Mutations in a nanobody against a DUF1876 domain-containing protein

The target was a DUF1876 domain-containing protein from Actinomycetes.

Target sequence: MWDAEISITESGDEARAEARLRGKEGGQMVGQGTARRNPADENVPAIGDELAAARALSDLSHQLLQRAAHDIEVHTAKPVERLHP

Starting nanobody, numbered sequentially along the chain: EVQLVESGGGVVQPGRSLRLSCAASGFTINFYAMHWVRQAPGKGLEWIGWINFIGNTGYNPSLKSLVTISRDDSTNTLYLQMNSLRAEDTAIYYCARDNSDPLPYGPDYWGKGTLVTVSS

Backbone model:
């Protein structure tokens, strides 16, 4: 079973999100995203939260795809084999 | 890791057009606002324009008729089209990412820049 959690915190004019993914055998991956509000914009906190969260999820997705690509490369590029003791 | 790499610079004759590219890696370009900024020799930074997350653009009024900012989400690339180039357009051109929307606030990451020289 894999678990995913996202946390969003606001501080001043910035929202920061972490998207955490944990697999069965350990390894945690964390995507991060931030959003700042331009002071000239109307203050709508939900916009910052939504953007930070989306960016964190996108970052996590990037990391996961990189991991999958690496795992595929290792699988398909395995040497014909060098058997060792 | 976030990276922005500009390309397409070089020497070009006055009156010609040039398209600069900015390849983004480590993030999805259309999730952010993006800027183009230039710096002529011996001068400060001059803002060219931005494209925000939903695709709206804003331009420096003095350059608006000469430039167009666009992006290609499928290649994660930002573009700057420049027309009717003049010697005063000689500069290092930077792309930059901005995590503020709908109105950009200021860059959080910058590219390395690409030099454009407009010369006879």
């Amino acid at each position: 079973m894999w678990d995913a959690e996202i946390s969003i915190t606001e501080s001043g004019d910035e929202a920061r999100a972490e998207a955490r993914l944990r697999g069965k055998e350990g390894g945690q991956m964390v995507g991060q995203g931030t959003a700042r509000r331009n002071p000239a914009d109307e203050n709508v906190p939900a916009i910052g939260d939504e953007l930070a969260a989306a960016r964190a999820l996108s970052d996590l997705s990037h990391q996961l795809l990189q991991r999958a690509a690496h795992d595929i490369e290792v699988h398909t590029a395995k040497p014909v084999e060098r058997l060792h003791p | 890791e976030v990276q922005l790499v500009e390309s397409g610079g070089g020497v070009v004759q006055p009156g010609r057009s040039l398209r600069l590219s900015c390849a983004a890696s480590g993030f999805t370009i259309n999730f952010y606002a993006m800027h183009w900024v230039r710096q002529a020799p011996g001068k400060g930074l001059e803002w060219i324009g931005w494209i925000n997350f939903i695709g709206n653009t804003g331009y420096n009024p003095s350059l608006k008729s000469l430039v167009t900012i666009s992006r290609d989400d499928s290649t994660n690339t930002l573009y700057l089209q420049m027309n009717s180039l003049r010697a005063e357009d000689t500069a290092i051109y930077y792309c930059a990412r901005d995590n503020s929307d709908p109105l950009p606030y200021g860059p959080d990451y910058w590219g390395k820049g690409t030099l454009v020289t407009v010369s006879s």

All structures and binding outcomes described here were predicted by computation, and none was measured experimentally.

1. Y32E+P104L was predicted to be severely damaging relative to the starting nanobody, which remained the reference. In the binder, Y32 of CDR1 had rested against target R55, and the backbone of P104 in CDR3 had hydrogen-bonded to target N38. The candidate could not be placed reliably on the target. Although glutamate complements arginine in charge, losing the aromatic ring or the rigidity of proline may have mattered more.

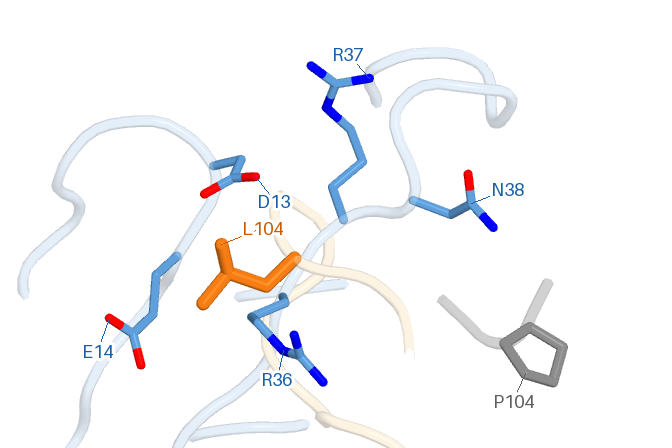
P104L overlaid on the reference pose near target R36, R37 and N38, with the old side chain gray, the new one orange and target residues blue. Throughout, dashed lines are the polar contacts of just the one model drawn; the discussion ignores those that don't recur across predictions.

2. P102N+L103H+Y105A was expected to help greatly and became the reference. Binder N102 kept proline's contact with target D41, while H103 stayed against target N38 and added a side-chain hydrogen bond to D41, which leucine cannot make. Position 105 exchanged contact with target N38 and P39 for packing and a backbone hydrogen bond with R36. The backbones of binder S100 and D101 also gained bonds to target R55 and R36, respectively. CDR3 thus appeared to fit the target loop better, although no single mutation could be credited.

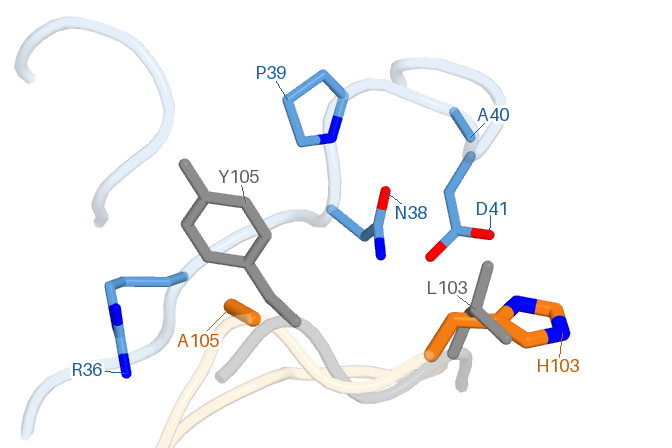
L103H and Y105A beside target R36, N38, P39 and D41.

3. F31L+S100D was expected to hurt badly. Binder F31 had covered A54, R55 and S58 on a target helix, and the S100 backbone had bonded to that same arginine. No dependable binding geometry emerged. Leucine may have been a poor substitute for the flat ring, or aspartate may have unsettled CDR3.

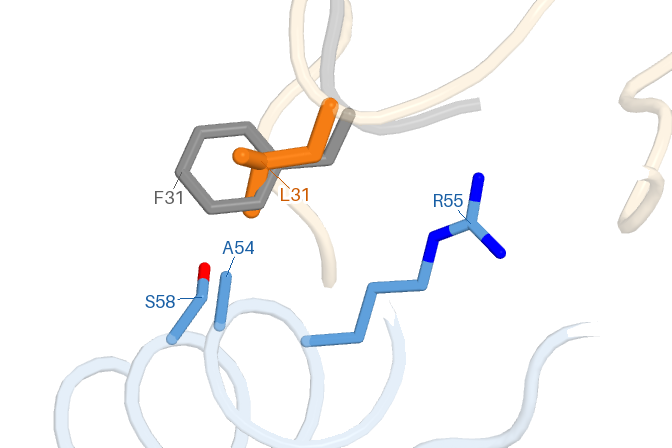
F31L beside target A54, R55 and S58.

4. N99D+S100D was predicted to be highly damaging. Binder N99 had hydrogen-bonded to target T34 and R36 and paired with the R36 backbone, while both mutated positions had made backbone bonds to target R55. The new contacts could not be assigned. Aspartate lacks asparagine's hydrogen-bond donor, and the resulting acidic run from binder D98 to D101 may have distorted the loop.

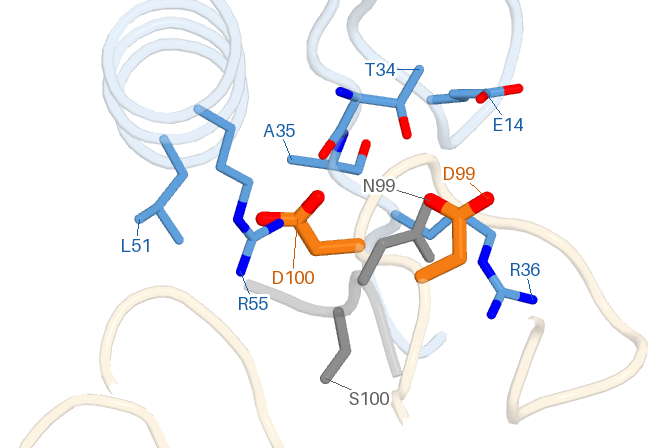
N99D and S100D overlaid on the reference pose near target T34, R36 and R55.

5. For T28S+D108W, the prediction was severe damage, with no trustworthy pose. Binder T28 had hydrogen-bonded to target S58, whereas binder D108 had only grazed target R36. Because serine retains a hydroxyl, placing a bulky indole where an acid had neighboured arginine seemed the more disruptive change, but this was not isolated.

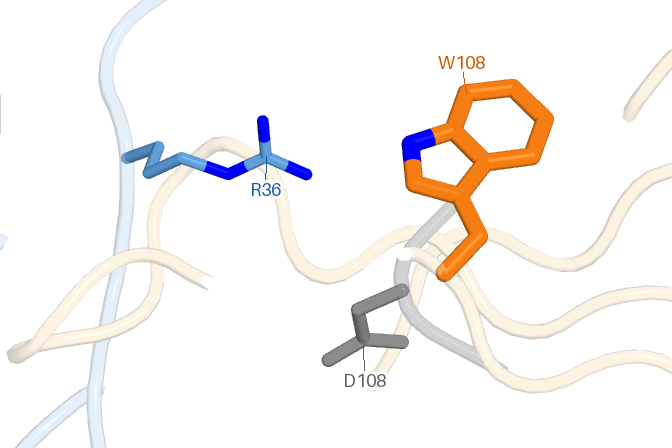
D108W overlaid on the reference pose near target R36.

6. F53S+N99Q+D101S was expected to hurt substantially. Binder F53, in CDR2, had lain against target L51, N99 had bonded to target T34 and R36, and D101 had contacted target R36, R37 and I47. The candidate's placement was uncertain. Lost hydrophobic cover for L51 and an overlong amide at position 99 were both plausible causes.

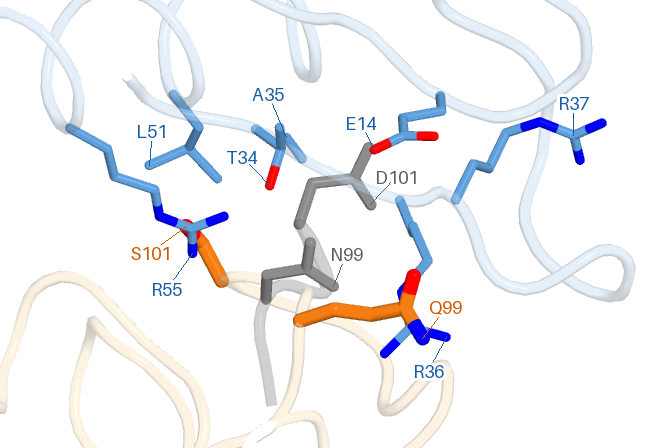
D101S and N99Q overlaid on the reference pose near target T34, R36, R37 and L51.

7. T28S+D101I+A105G was predicted to be tolerated, roughly matching the reference without replacing it. Binder I101 kept the backbone pairing with target R36, removed a negative charge near target D41, and packed against A35, R36, R37, G48 and L51 of the target. However, S28 lost the hydrogen bond to target S58, and G105 gave up target R36, merely brushing N38. Gains and losses may have cancelled.

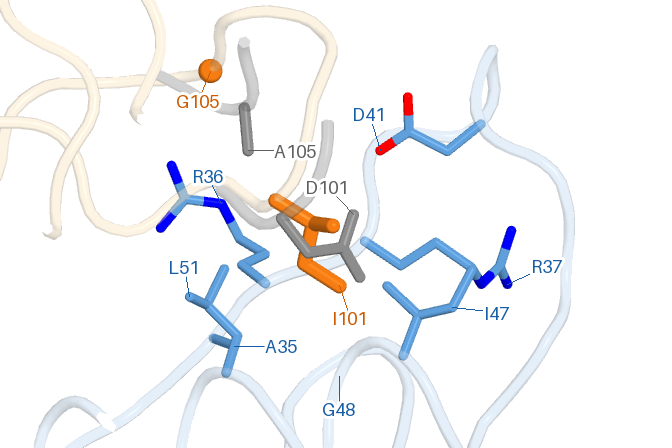
D101I and A105G with target A35, R36, R37, G48 and L51.

8. F31Y+D98R+H103A was predicted to be strongly damaging and gave no convincing complex. In the reference, binder F31 had lain along the target helix, D98 had formed a salt bridge with target R36, and H103 had bonded to target D41. The charge reversal probably repelled R36, although the added hydroxyl or the missing imidazole could also have contributed.

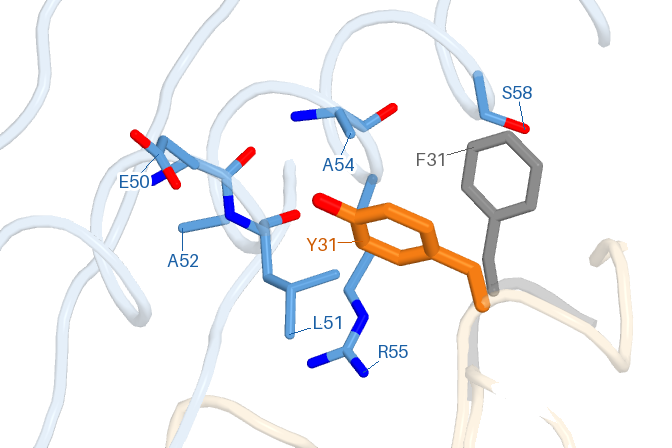
F31Y overlaid on the reference pose near target A54, R55 and S58.

9. F53M+D101Q+G106W was expected to hurt greatly. Binder F53 had touched target L51, and the backbones of D101 and G106 had bonded to target R36. With no reliable pose, the cause remained open, but a loop position occupied by glycine may have had no room for tryptophan.

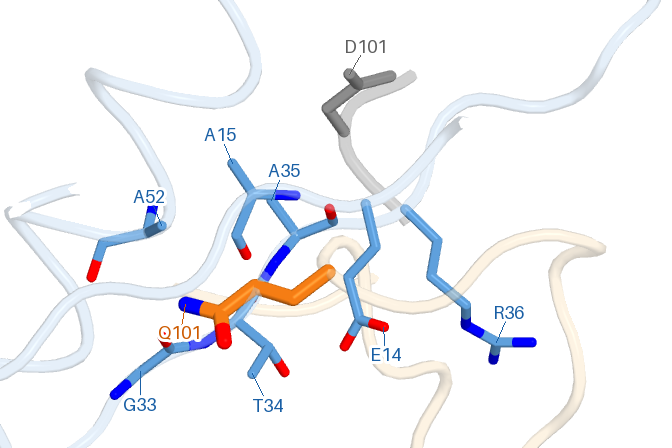
D101Q overlaid on the reference pose near target T34, A35 and R36.

10. With F31V+N99D, heavy damage to binding was predicted. Binder V31 still touched target R55 but no longer reached A54 or S58. Binder D99 kept its backbone bonds and gained a salt bridge with target R36, yet lost asparagine's side-chain hydrogen bonds to target T34 and R36. The new charge pair apparently could not offset these combined losses.

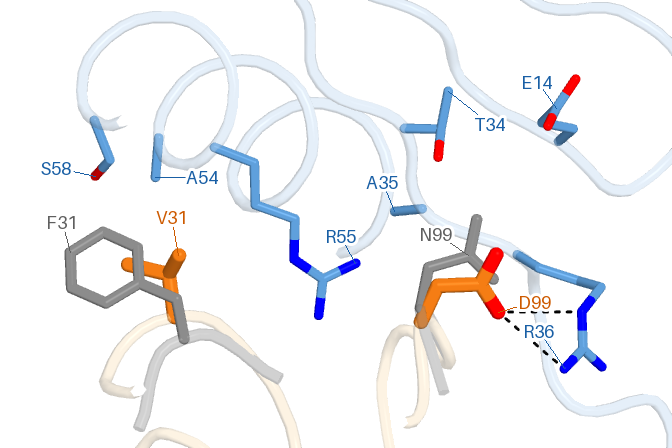
N99D and F31V with target T34, R36, A54, R55 and S58.

11. N99D+D101I+A105G was predicted to be very damaging. All three binder positions had engaged target R36, and their new contacts could not be established. Since D101I and A105G had been tolerated in candidate 7, N99D was the likeliest cause, suggesting that the target strand around T34 preferred a neutral amide.

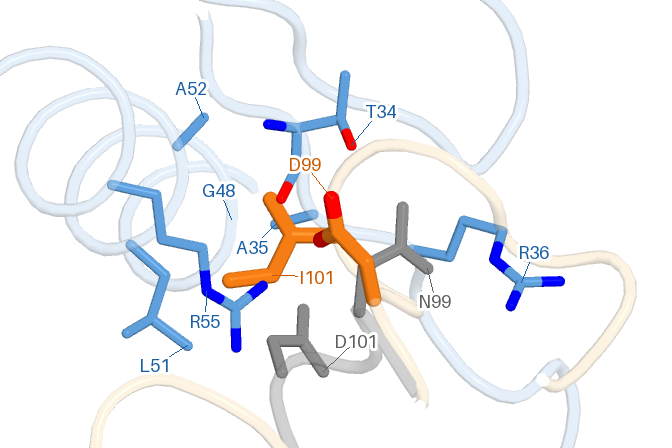
D101I and N99D overlaid on the reference pose near target T34, R36 and L51.

12. P104S+G106E was expected to hurt severely, and its orientation on the target was unresolved. Binder P104 and G106 had bonded through their backbones to target N38 and R36, respectively. Proline restricts backbone geometry and glycine permits unusual turns, so replacing them may have altered the loop shape that presented those bonds.

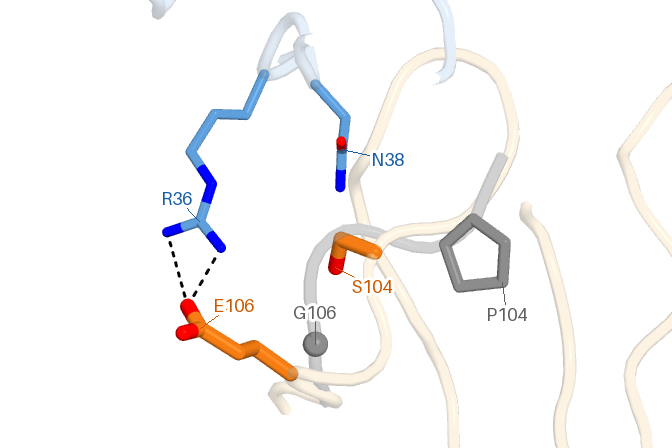
G106E and P104S beside target R36 and N38.

13. D101Q+N102V was predicted to be advantageous and was carried forward as the reference. Binder Q101 preserved the backbone pairing with target R36 and contact with R37, trading target I47 for packing against R36 and L51. Binder V102 only skimmed target D41, and H103 shifted its packing from D41 to target A40 while keeping its hydrogen bonds. Relief of repulsion between binder D101 and target D41 may have helped, though the mutations were not separated. The result also suggested that D101Q alone had not spoiled candidate 9.

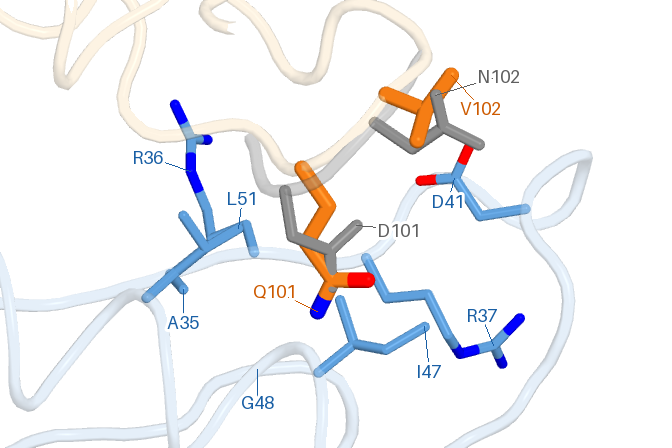
D101Q and N102V with target R36, R37, D41, I47 and L51.

14. Against the new reference, F31W+Y32S+F53P was predicted to be highly damaging. The binder's three original aromatic residues had together covered target L51, A54, R55 and S58. No credible pose was found, perhaps because enlarging one ring and removing the others destroyed the fit to this helix.

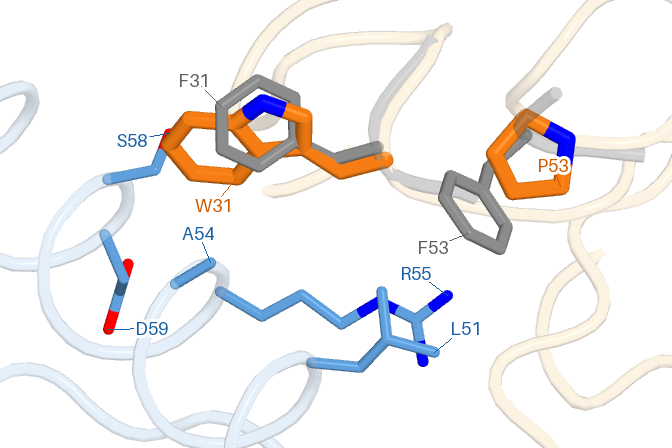
F31W and F53P overlaid on the reference pose near target L51, A54, R55 and S58.

15. Y32F+N99Y+S100T was expected to hurt considerably. Binder F32 kept contact with target R55. Y99 hydrogen-bonded to target E14 in place of the side-chain bonds to T34 and R36, and T100 touched target R36 but lost its backbone bond to R55. Binder P104 and A105 also lost backbone bonds, so the larger residues may have displaced CDR3, despite some new contacts at H103.

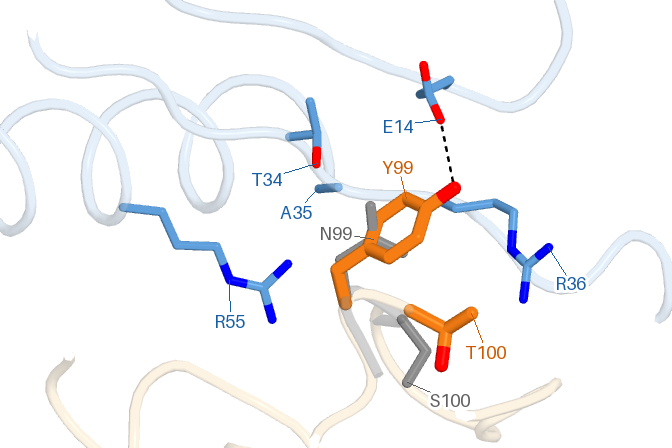
N99Y and S100T with target E14, T34, R36 and R55.

16. F53G+S100I was predicted to be severely damaging, leaving no interpretable contacts. Glycine removed the binder ring that had met target L51, while branched isoleucine may have crowded the place where the S100 backbone had bonded to target R55. Either could have accounted for the result.

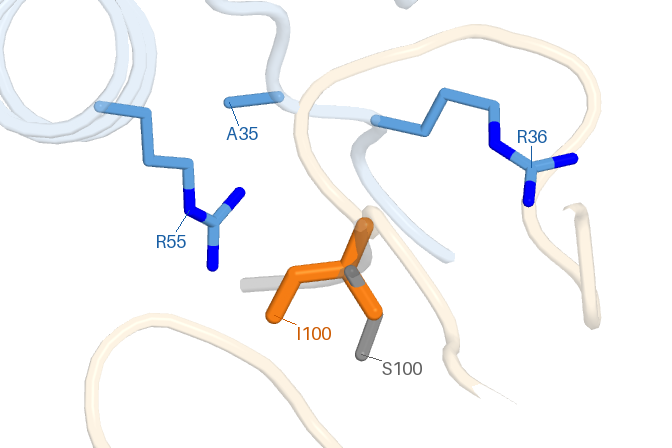
S100I overlaid on the reference pose near target A35, R36 and R55.

The best design was candidate 13, which carried D101Q+P102V+L103H+Y105A relative to the starting nanobody. It was predicted to bind far better than the start, with moderate confidence in the modelled interface.

Final sequence: EVQLVESGGGVVQPGRSLRLSCAASGFTINFYAMHWVRQAPGKGLEWIGWINFIGNTGYNPSLKSLVTISRDDSTNTLYLQMNSLRAEDTAIYYCARDNSQVHPAGPDYWGKGTLVTVSS

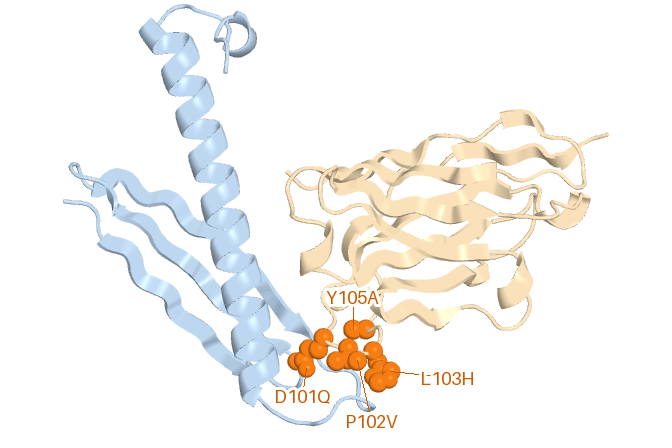
The final complex, with the target pale blue, the binder pale orange and side chains that differ from the start shown as orange spheres.

Overall, the predictions favored a binder whose CDR3 followed the target strand and loop from T34 to D41, centred on R36. The preferred binder residues were an acid at 98 to pair with that arginine, asparagine at 99 for hydrogen bonding, and a small serine at 100. An uncharged side chain at 101 that reached target L51, histidine at 103 bonding to target D41, and a compact alanine at 105 accompanied the improvements. Binder P104 and G106 supplied backbone bonds, whereas V102 made little contact. Against the target helix, the predictions favored retaining binder F31, Y32 and F53 as an aromatic surface, with T28 bonding to target S58.

They disfavored every candidate that altered binder F31, Y32, F53, N99, S100, P104 or G106, as well as those carrying D98R or D108W, although these mutations always came in combination. Candidates that added acidic residues near the target's arginines consistently fared poorly, suggesting that loop shape, hydrogen-bond geometry and aromatic packing mattered more than extra opposite charge.